Target, UPF0122 protein LCK_01291 from Lactobacillaceae: MNFEEKNRINGLFGFYGELLTTKQQDYLRYYFEDDYSIVEIAEAELVSRQAVSDNIKRGIDQLVKYEHVLHLQRNFEARSAIEKQVQAYIDLHYRDDETLKQLVSQLLAHEIED

Starting minibinder: MTDKEEEQLVQKEEVKWRDGMYSTLDMDEKGLLTKKQLVQSLKDVETNFHTNLKKVLKAEEEDDERN

The two are predicted to dock like this:
């Protein structure tokens, strides 16, 4: 798994991770966020390497399935492009108002909350 | 609610959000807003999007529980 694919899965976990089982969440955090190997997770959890690998794969498959139906990650990225256009408008038309530019930047930096 | 219906509702909310952002900038460029109104309008567009998106997602969750 290359760096870009790992980042994509970690992004999906940010959107859908709470929909996974607790065990799936734990293993995906170890593997993608904490950079533990499958062997290290298996030793820490006292399970076989195959059990860890299967759990991670099922968790990834489920995250991909949620994104295919809901598109929250894709739509978030599309909105980010528009947010940059809004910021560019503010930066151009209110060039000398650093307080306004920063306030709008902070407003647009909000992530989706649920 | 079907997966296709939920996707359409999410997409509809995204179009509203996009149109709200661009409409706000257009009104500001035409001199129709004070700075305070500009910030409040952008904030309202963002808040409405998040509120409405949560309603769409909760409707999907309720359907799953019933099925």
């Amino acid at each position: 798994m290359n760096f870009e694919e790992k980042n994509r899965i970690n992004g999906l976990f940010g959107f859908y991770g709470e929909l996974l089982t607790t065990k799936q969440q734990d293993y995906l955090r170890y593997y993608f966020e904490d950079d533990y190997s499958i062997v290290e997770i298996a030793e820490a959890e006292l399970v076989s390497r195959q059990a860890v690998s299967d759990n991670i794969k099922r968790g990834i498959d489920q995250l991909v399935k949620y994104e295919h139906v809901l598109h929250l990650q894709r739509n978030f990225e599309a909105r980010s492009a528009i947010e940059k256009q809004v910021q560019a408008y503010i930066d151009l038309h209110y060039r000398d108002d650093e307080t306004l530019k920063q306030l709008v930047s902070q407003l647009l930096a909000h992530e989706i909350e649920d | 609610m079907t997966d296709k219906e939920e996707e359409q509702l999410v997409q509809k909310e995204e179009v509203k959000w996009r149109d709200g952002m661009y409409s706000t900038l257009d009104m500001d460029e035409k001199g129709l807003l004070t700075k305070k109104q500009l910030v409040q309008s952008l904030k309202d567009v963002e808040t409405n999007f998040h509120t409405n998106l949560k309603k769409v997602l909760k409707a999907e969750e309720e359907d799953d529980e019933r099925n």

All structures and outcomes described here were predicted computationally, and none was verified by measurement.

## Design 1

With Glu14Leu in its first helix, the binder outperformed the starting design in silico. Glutamate had hydrogen-bonded to target Asn75; leucine gave up that bond and lay against both Asn75 and Arg79, plausibly using the arginine's hydrocarbon stem. Elsewhere, binder Glu7 left target His71 for a salt bridge with Arg74. This design became the template, the best so far and the basis for further substitutions.

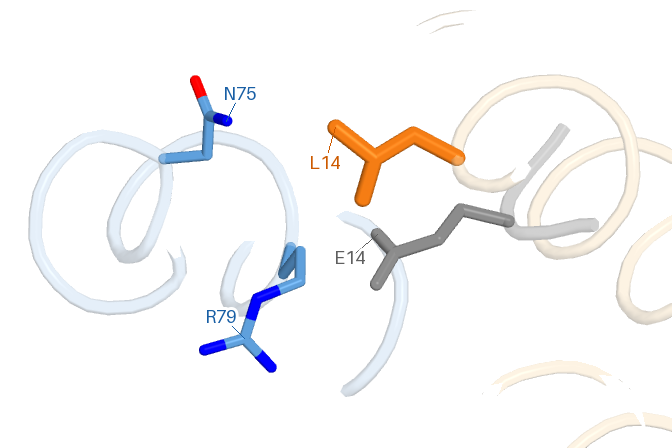
Glu14Leu beside target Asn75 and Arg79, with the old side chain gray, the new one orange and target residues blue. Only one of the repeated predictions is pictured each time, with dashes for its possible hydrogen bonds; some don't hold up in repeat predictions, and the text doesn't count them.

## Design 2

His50Arg, Leu53Ile and Glu61Lys, all in the second helix, left the design about level with the template by the score. Arg50 largely lost the histidine's contact with target His110, while Ile53 met target Leu72 instead of Leu70. Lys61 reached target Leu19. Gains and losses may have cancelled, and the substitutions were not kept.

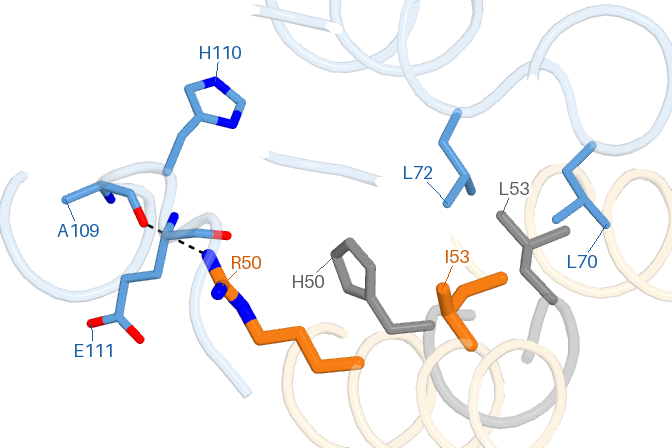
His50Arg and Leu53Ile near target Leu70, Leu72 and His110.

## Design 3

The combination of Glu29Tyr, Leu57Val and Asp64Asn underperformed the template in silico and was dropped. Binder Leu57 had rested against target Tyr66, Val69 and Leu70, whereas the shorter valine only grazed Leu70. Neutral Asn64 lost the aspartate's salt bridge to target Lys65. Either loss could have outweighed the contact that Tyr29 added with target His93.

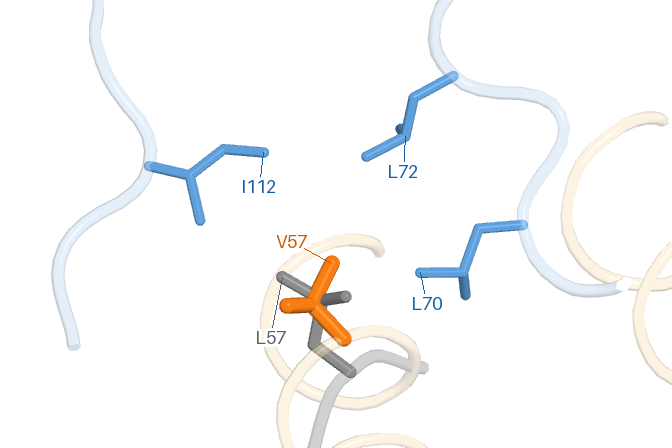
Leu57Val near target Leu70, Leu72 and Ile112, with the old binder laid onto the new pose.

## Design 4

Leu42Gln, Glu46Ala and Leu53Ala made the design far inferior by the score, so the template stood. No reliable placement on the target was predicted. In the template, binder Leu42 sat against target Val86, Val104 and Leu107, Glu46 against target Leu107, and Leu53 against target Leu70. A polar amide in that nonpolar patch and the loss of bulk at both alanines were plausible causes, but could not be separated.

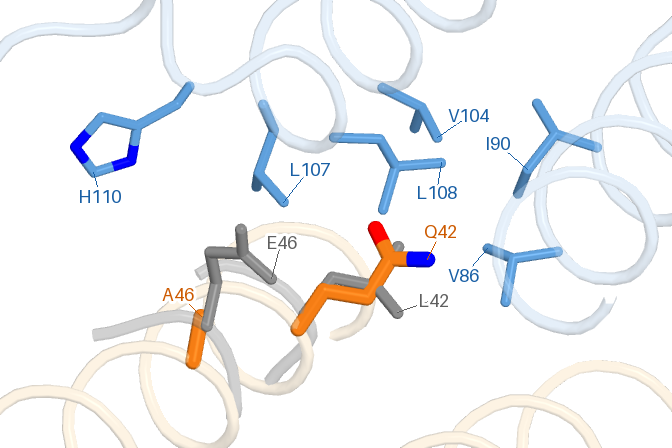
Glu46Ala and Leu42Gln laid onto the template's pose, near target Val86, Val104 and Leu107.

## Design 5

A design carrying Glu29Met and Glu46Met underperformed in silico and was set aside. Met29 preserved the contacts with target Tyr89, including a backbone hydrogen bond. Met46 removed a negative charge near target Glu83 but only brushed Leu107, which also lost its contact with binder Leu42. Looser packing there may have cost more than the relief of repulsion returned.

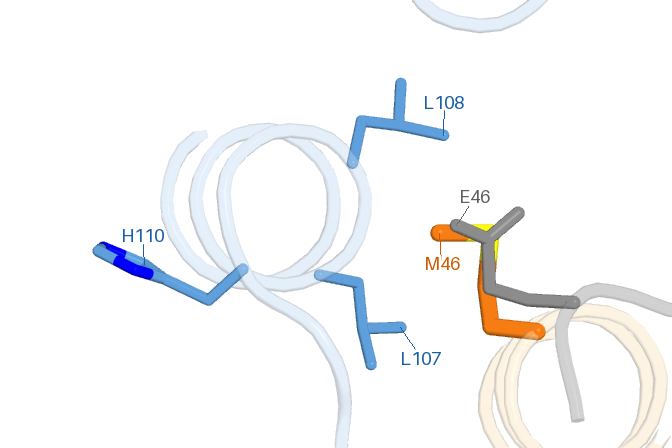
Glu46Met beside target Leu107, Leu108 and His110.

## Design 6

Together, Tyr22Trp, Leu42Ile and Leu57His underperformed the template by a wide margin in silico and were discarded. The complex was too uncertain to show new contacts. Binder Tyr22 had touched target Ile82 and hydrogen-bonded to Gln85, while both leucines had occupied largely nonpolar patches. The bulkier ring at 22, branching near the backbone at 42 or polarity at 57 could each have spoiled the fit.

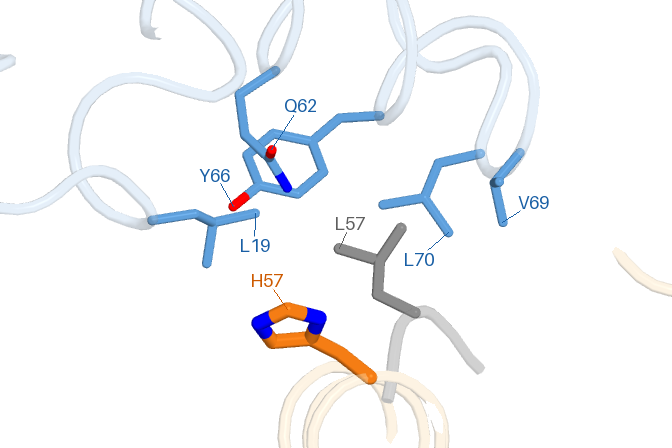
Leu57His placed on the template's pose, near target Leu19, Tyr66, Val69 and Leu70.

## Design 7

With Trp17Arg and Arg18Val, the design was far inferior by the score and was not retained. It had no dependable pose. Binder Trp17 had spread across target Arg79, Ile82 and Glu83, and binder Arg18 had also leaned on target Ile82. Replacing the broad ring with a positive charge near target Arg79 probably hurt, although shortening residue 18 may also have contributed.

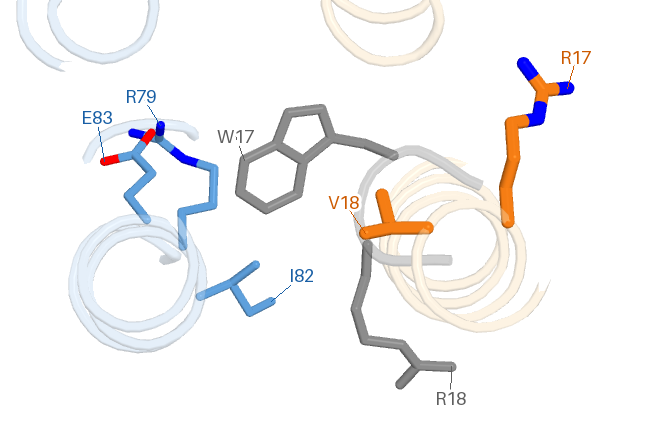
Trp17Arg and Arg18Val overlaid on the template's pose, with target Arg79, Ile82 and Glu83.

## Design 8

Leu53Met with Glu61Lys roughly matched the template in silico and did not replace it. Lys61 again reached target Leu19, where glutamate had made only glancing contacts around target Lys65. Met53 gave up the leucine's packing against target Leu70 and scarcely met Leu72, so one nonpolar contact seemed to have been traded for another.

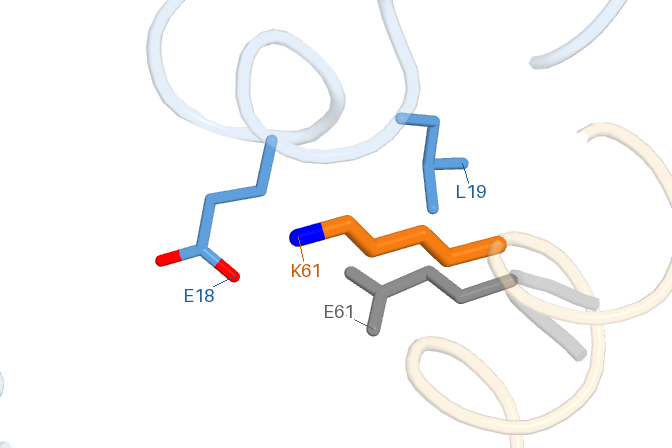
Glu61Lys near target Glu18 and Leu19, with the old binder superimposed on the new pose.

## Design 9

By the score, a design with Glu29Arg, Leu42Lys and Phe49Ile was far inferior, and the template stayed. Its position on the target was unresolved. Lysine would have put a charge among target Val86, Val104 and Leu107, where shedding water is costly. Ile49 also lacked the ring that had touched target Leu72 and Arg79, and Arg29 reversed a charge beside target Tyr89, so no single cause was established.

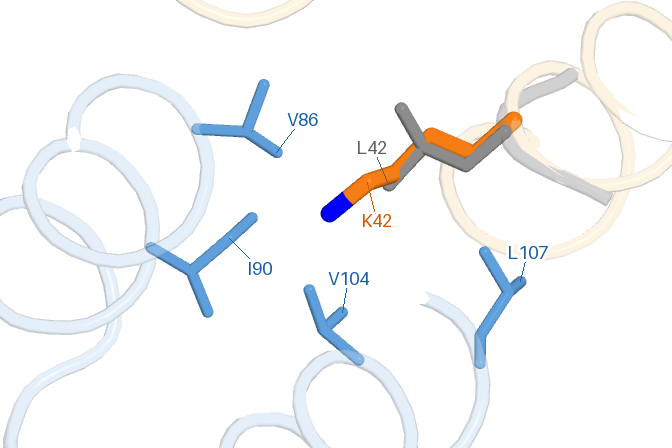
Leu42Lys set into the template's pose among target Val86, Ile90, Val104 and Leu107.

## Design 10

Lys43Tyr, Phe49Glu and Leu57Tyr gave a design that greatly underperformed in silico and went no further. Without a trustworthy pose, only the old contacts offered clues. Glu49 removed an aromatic surface from target Leu72 and Arg79. The tyrosines may also have fitted poorly where binder Lys43 had met target Leu107 and binder Leu57 had met target Tyr66, Val69 and Leu70.

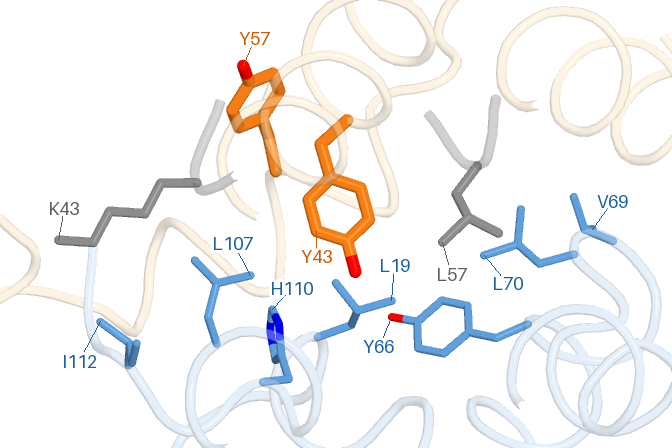
Leu57Tyr and Lys43Tyr mapped onto the template's pose, near target Tyr66, Val69, Leu70 and Leu107.

## Design 11

The set of Glu6Asp, Val10Ser and Phe49Asn was far inferior by the score and was left behind. No credible arrangement of the complex emerged. Binder Glu6 had hardly touched target Val69, but Val10 had rested on target Leu70 and Phe49 on target Leu72 and Arg79. Small polar replacements at 10 and 49 probably removed useful nonpolar surface from both helices.

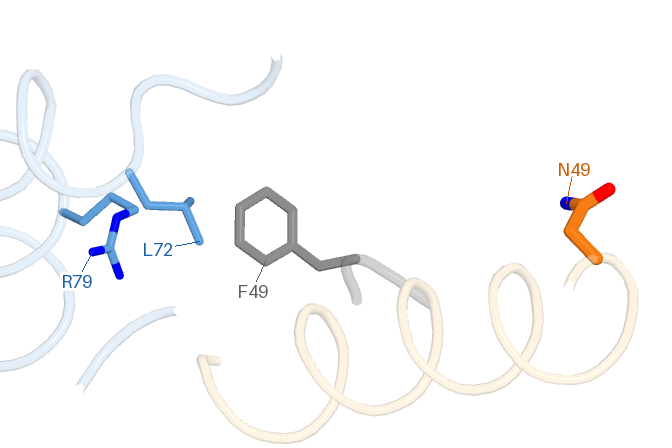
Phe49Asn laid onto the template's pose beside target Leu72 and Arg79.

## Design 12

Glu6Lys and Glu61Lys made no appreciable difference by the score, leaving the template in place. Lys6 settled against target Val69 and Lys61 against target Leu19, where the glutamates had made little contact. Meanwhile, binder Val10 and Leu53 lost their packing against target Leu70, which may have offset those gains.

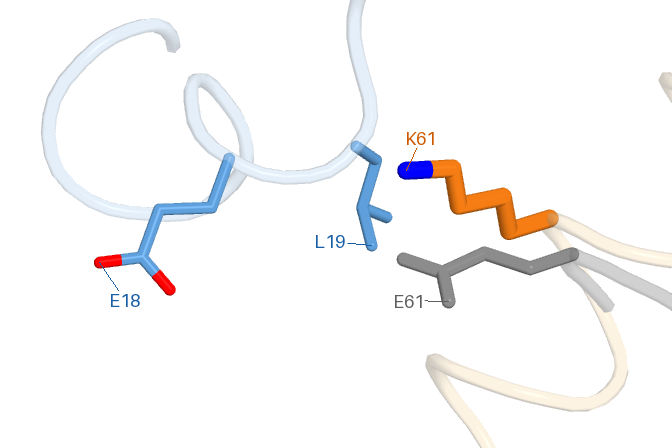
Glu61Lys beside target Glu18 and Leu19, with the old binder overlaid on the new pose.

## Design 13

Combining Glu6Lys, Glu60Ile and Glu61Lys produced a design superior by the score, which became the template. Binder Glu60 had touched target Val69; isoleucine lay against Leu70 instead. Lys61 met target Leu19 and hydrogen-bonded to the backbone of Glu18, while Lys6 only skimmed the target. Glu60Ile alone distinguished this design from Design 12, so it made the difference in the presence of the two lysines, probably by covering nonpolar target surface.

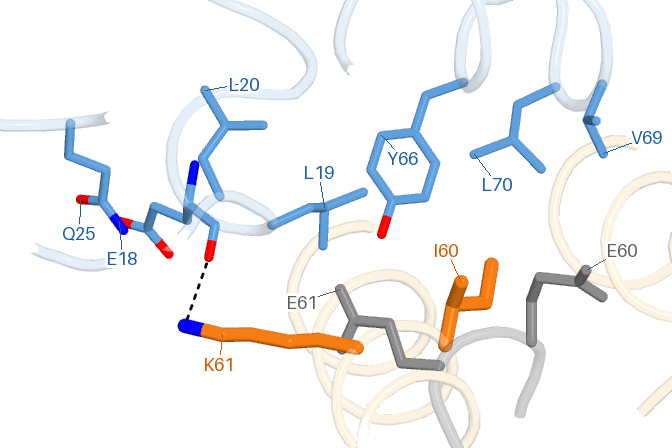
Glu61Lys and Glu60Ile near target Glu18, Leu19, Val69 and Leu70.

## Design 14

Leu14Glu and Met27Glu together outperformed the template in silico, and both were carried forward. The restored Glu14 regained its hydrogen bond to target Asn75 and formed a salt bridge with Arg79 that the starting design lacked. Residue 27 had no lasting target contact before or after, and binder Lys35 gained one with target Leu100. Since leucine had been favored in Design 1, either the preference at 14 depended on the intervening substitutions or Glu27 helped in a way the contacts did not show.

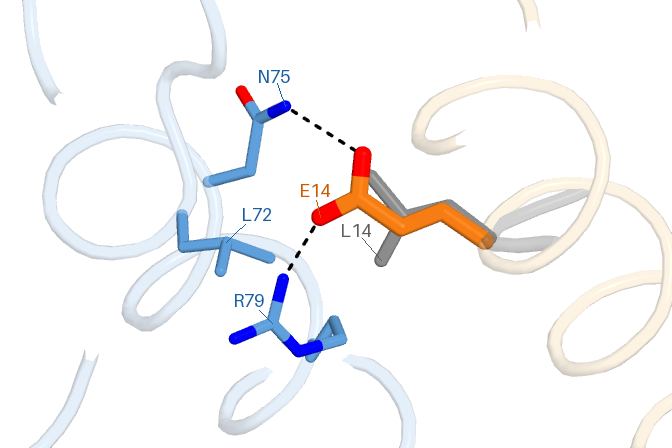
Leu14Glu with target Leu72, Asn75 and Arg79.

## Design 15

With Glu29Gln and Leu38Val, the design was on a par with the new template by the score and was not adopted. Gln29 kept the backbone hydrogen bond to target Tyr89 but no longer packed against it. The shorter Val38 drew back from target Ile90 and Tyr94. This end of the interface apparently tolerated some loosening.

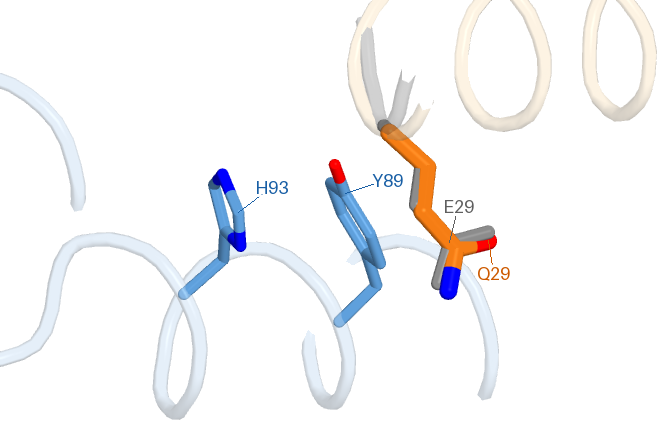
Glu29Gln beside target Tyr89 and His93.

## Design 16

Tyr22Ile and Glu46Asp left performance in silico essentially unchanged, and neither was kept. Ile22 lost the tyrosine's contacts with target Ile82 and Gln85. Asp46 stayed against target Leu107 and near the like charge of Glu83, but added a hydrogen bond to His110. Either that bond compensated or the tyrosine's contacts mattered little.

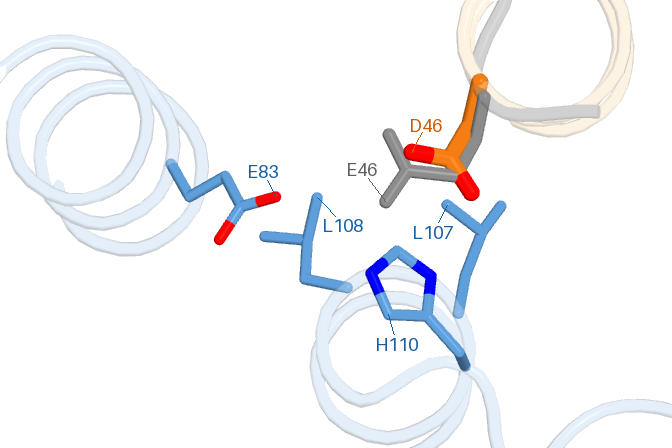
Glu46Asp among target Glu83, Leu107, Leu108 and His110.

## Design 17

The pair Lys6Val and Tyr22Gln was inferior by the score and was dropped. Val6 made closer contact with target Leu70 than lysine had, while Gln22 lost the packing and hydrogen bond at target Ile82 and Gln85. Design 16 had lost those same contacts without a net penalty, so the contacts did not fully explain this result.

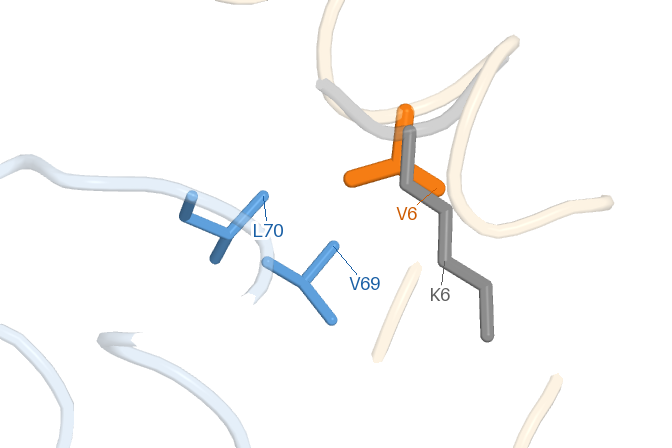
Lys6Val next to target Val69 and Leu70.

## Design 18

Glu46Gln, His50Arg and Asp64Glu performed about as well as the template in silico and did not displace it. Gln46 replaced the like-charge pairing with target Glu83 by a hydrogen bond. Arg50 hydrogen-bonded to target His110, where histidine had packed, and Glu64 kept the bond to target Tyr66 while adding packing. These interactions brought no clear gain, perhaps because water competes for such polar groups.

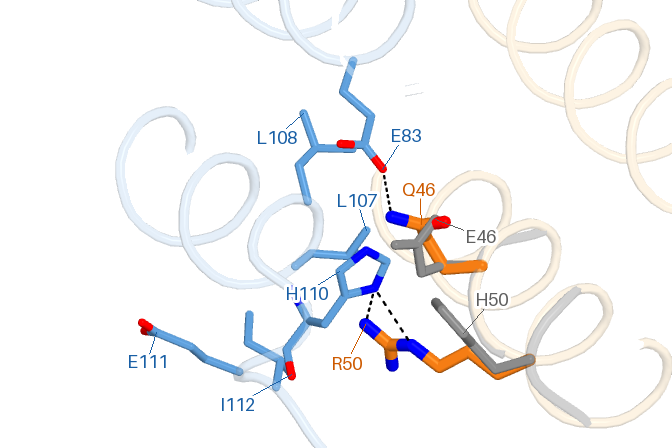
Glu46Gln and His50Arg near target Glu83, Leu107 and His110.

## The final design and the target's preferences

The best design overall was Design 14: MTDKEKEQLVQKEEVKWRDGMYSTLDEDEKGLLTKKQLVQSLKDVETNFHTNLKKVLKAIKEDDERN

It differed from the start by Glu6Lys, Met27Glu, Glu60Ile and Glu61Lys, was far superior to it by the score, and had a confidently predicted interface.

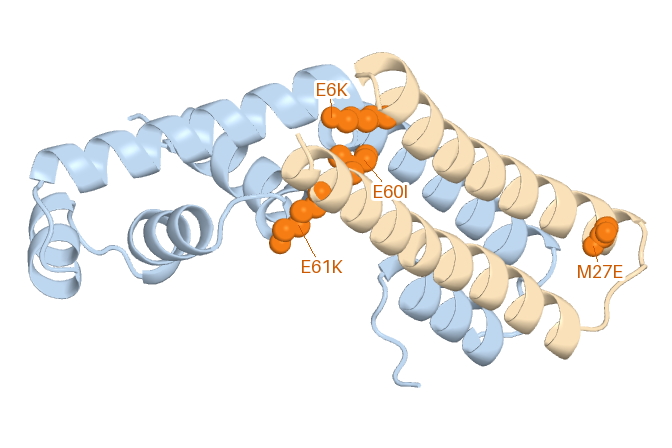
The final complex, with the target pale blue, the binder pale orange and side chains that differ from the start as orange spheres.

The predictions favored two helices presenting a long, largely nonpolar face. On the first, binder Trp17 covered target Arg79, Ile82 and Glu83, while binder Met21 and Leu25, never varied, lay against target Val86. On the second, Leu42 filled the patch of target Val86, Val104 and Leu107, and Phe49 rested on target Arg79. Every design that replaced Trp17, Leu42 or Phe49 underperformed greatly, though always alongside other substitutions, which argued for aromatic rings at 17 and 49 and leucine at 42.

Around target Leu19, Leu70 and Leu72, the predictions favored aliphatic side chains at binder positions 10, 53, 57 and 60, with the clearest evidence for Ile60. Polar partners completed the modelled interface: binder Glu14 with target Asn75 and Arg79, Asp28 with target Tyr89 and Tyr94, Lys35 with target Asp97, and Lys61 with the backbone of target Glu18. Binder position 46 accepted glutamate, aspartate or glutamine, and 53 accepted leucine, isoleucine or methionine.

The changes to avoid, on these predictions, were polar or charged residues at 42 and 49, loss of the ring at 17, and smaller or aromatic replacements for Leu57. Extra hydrogen bonds alone did not assure better predicted binding.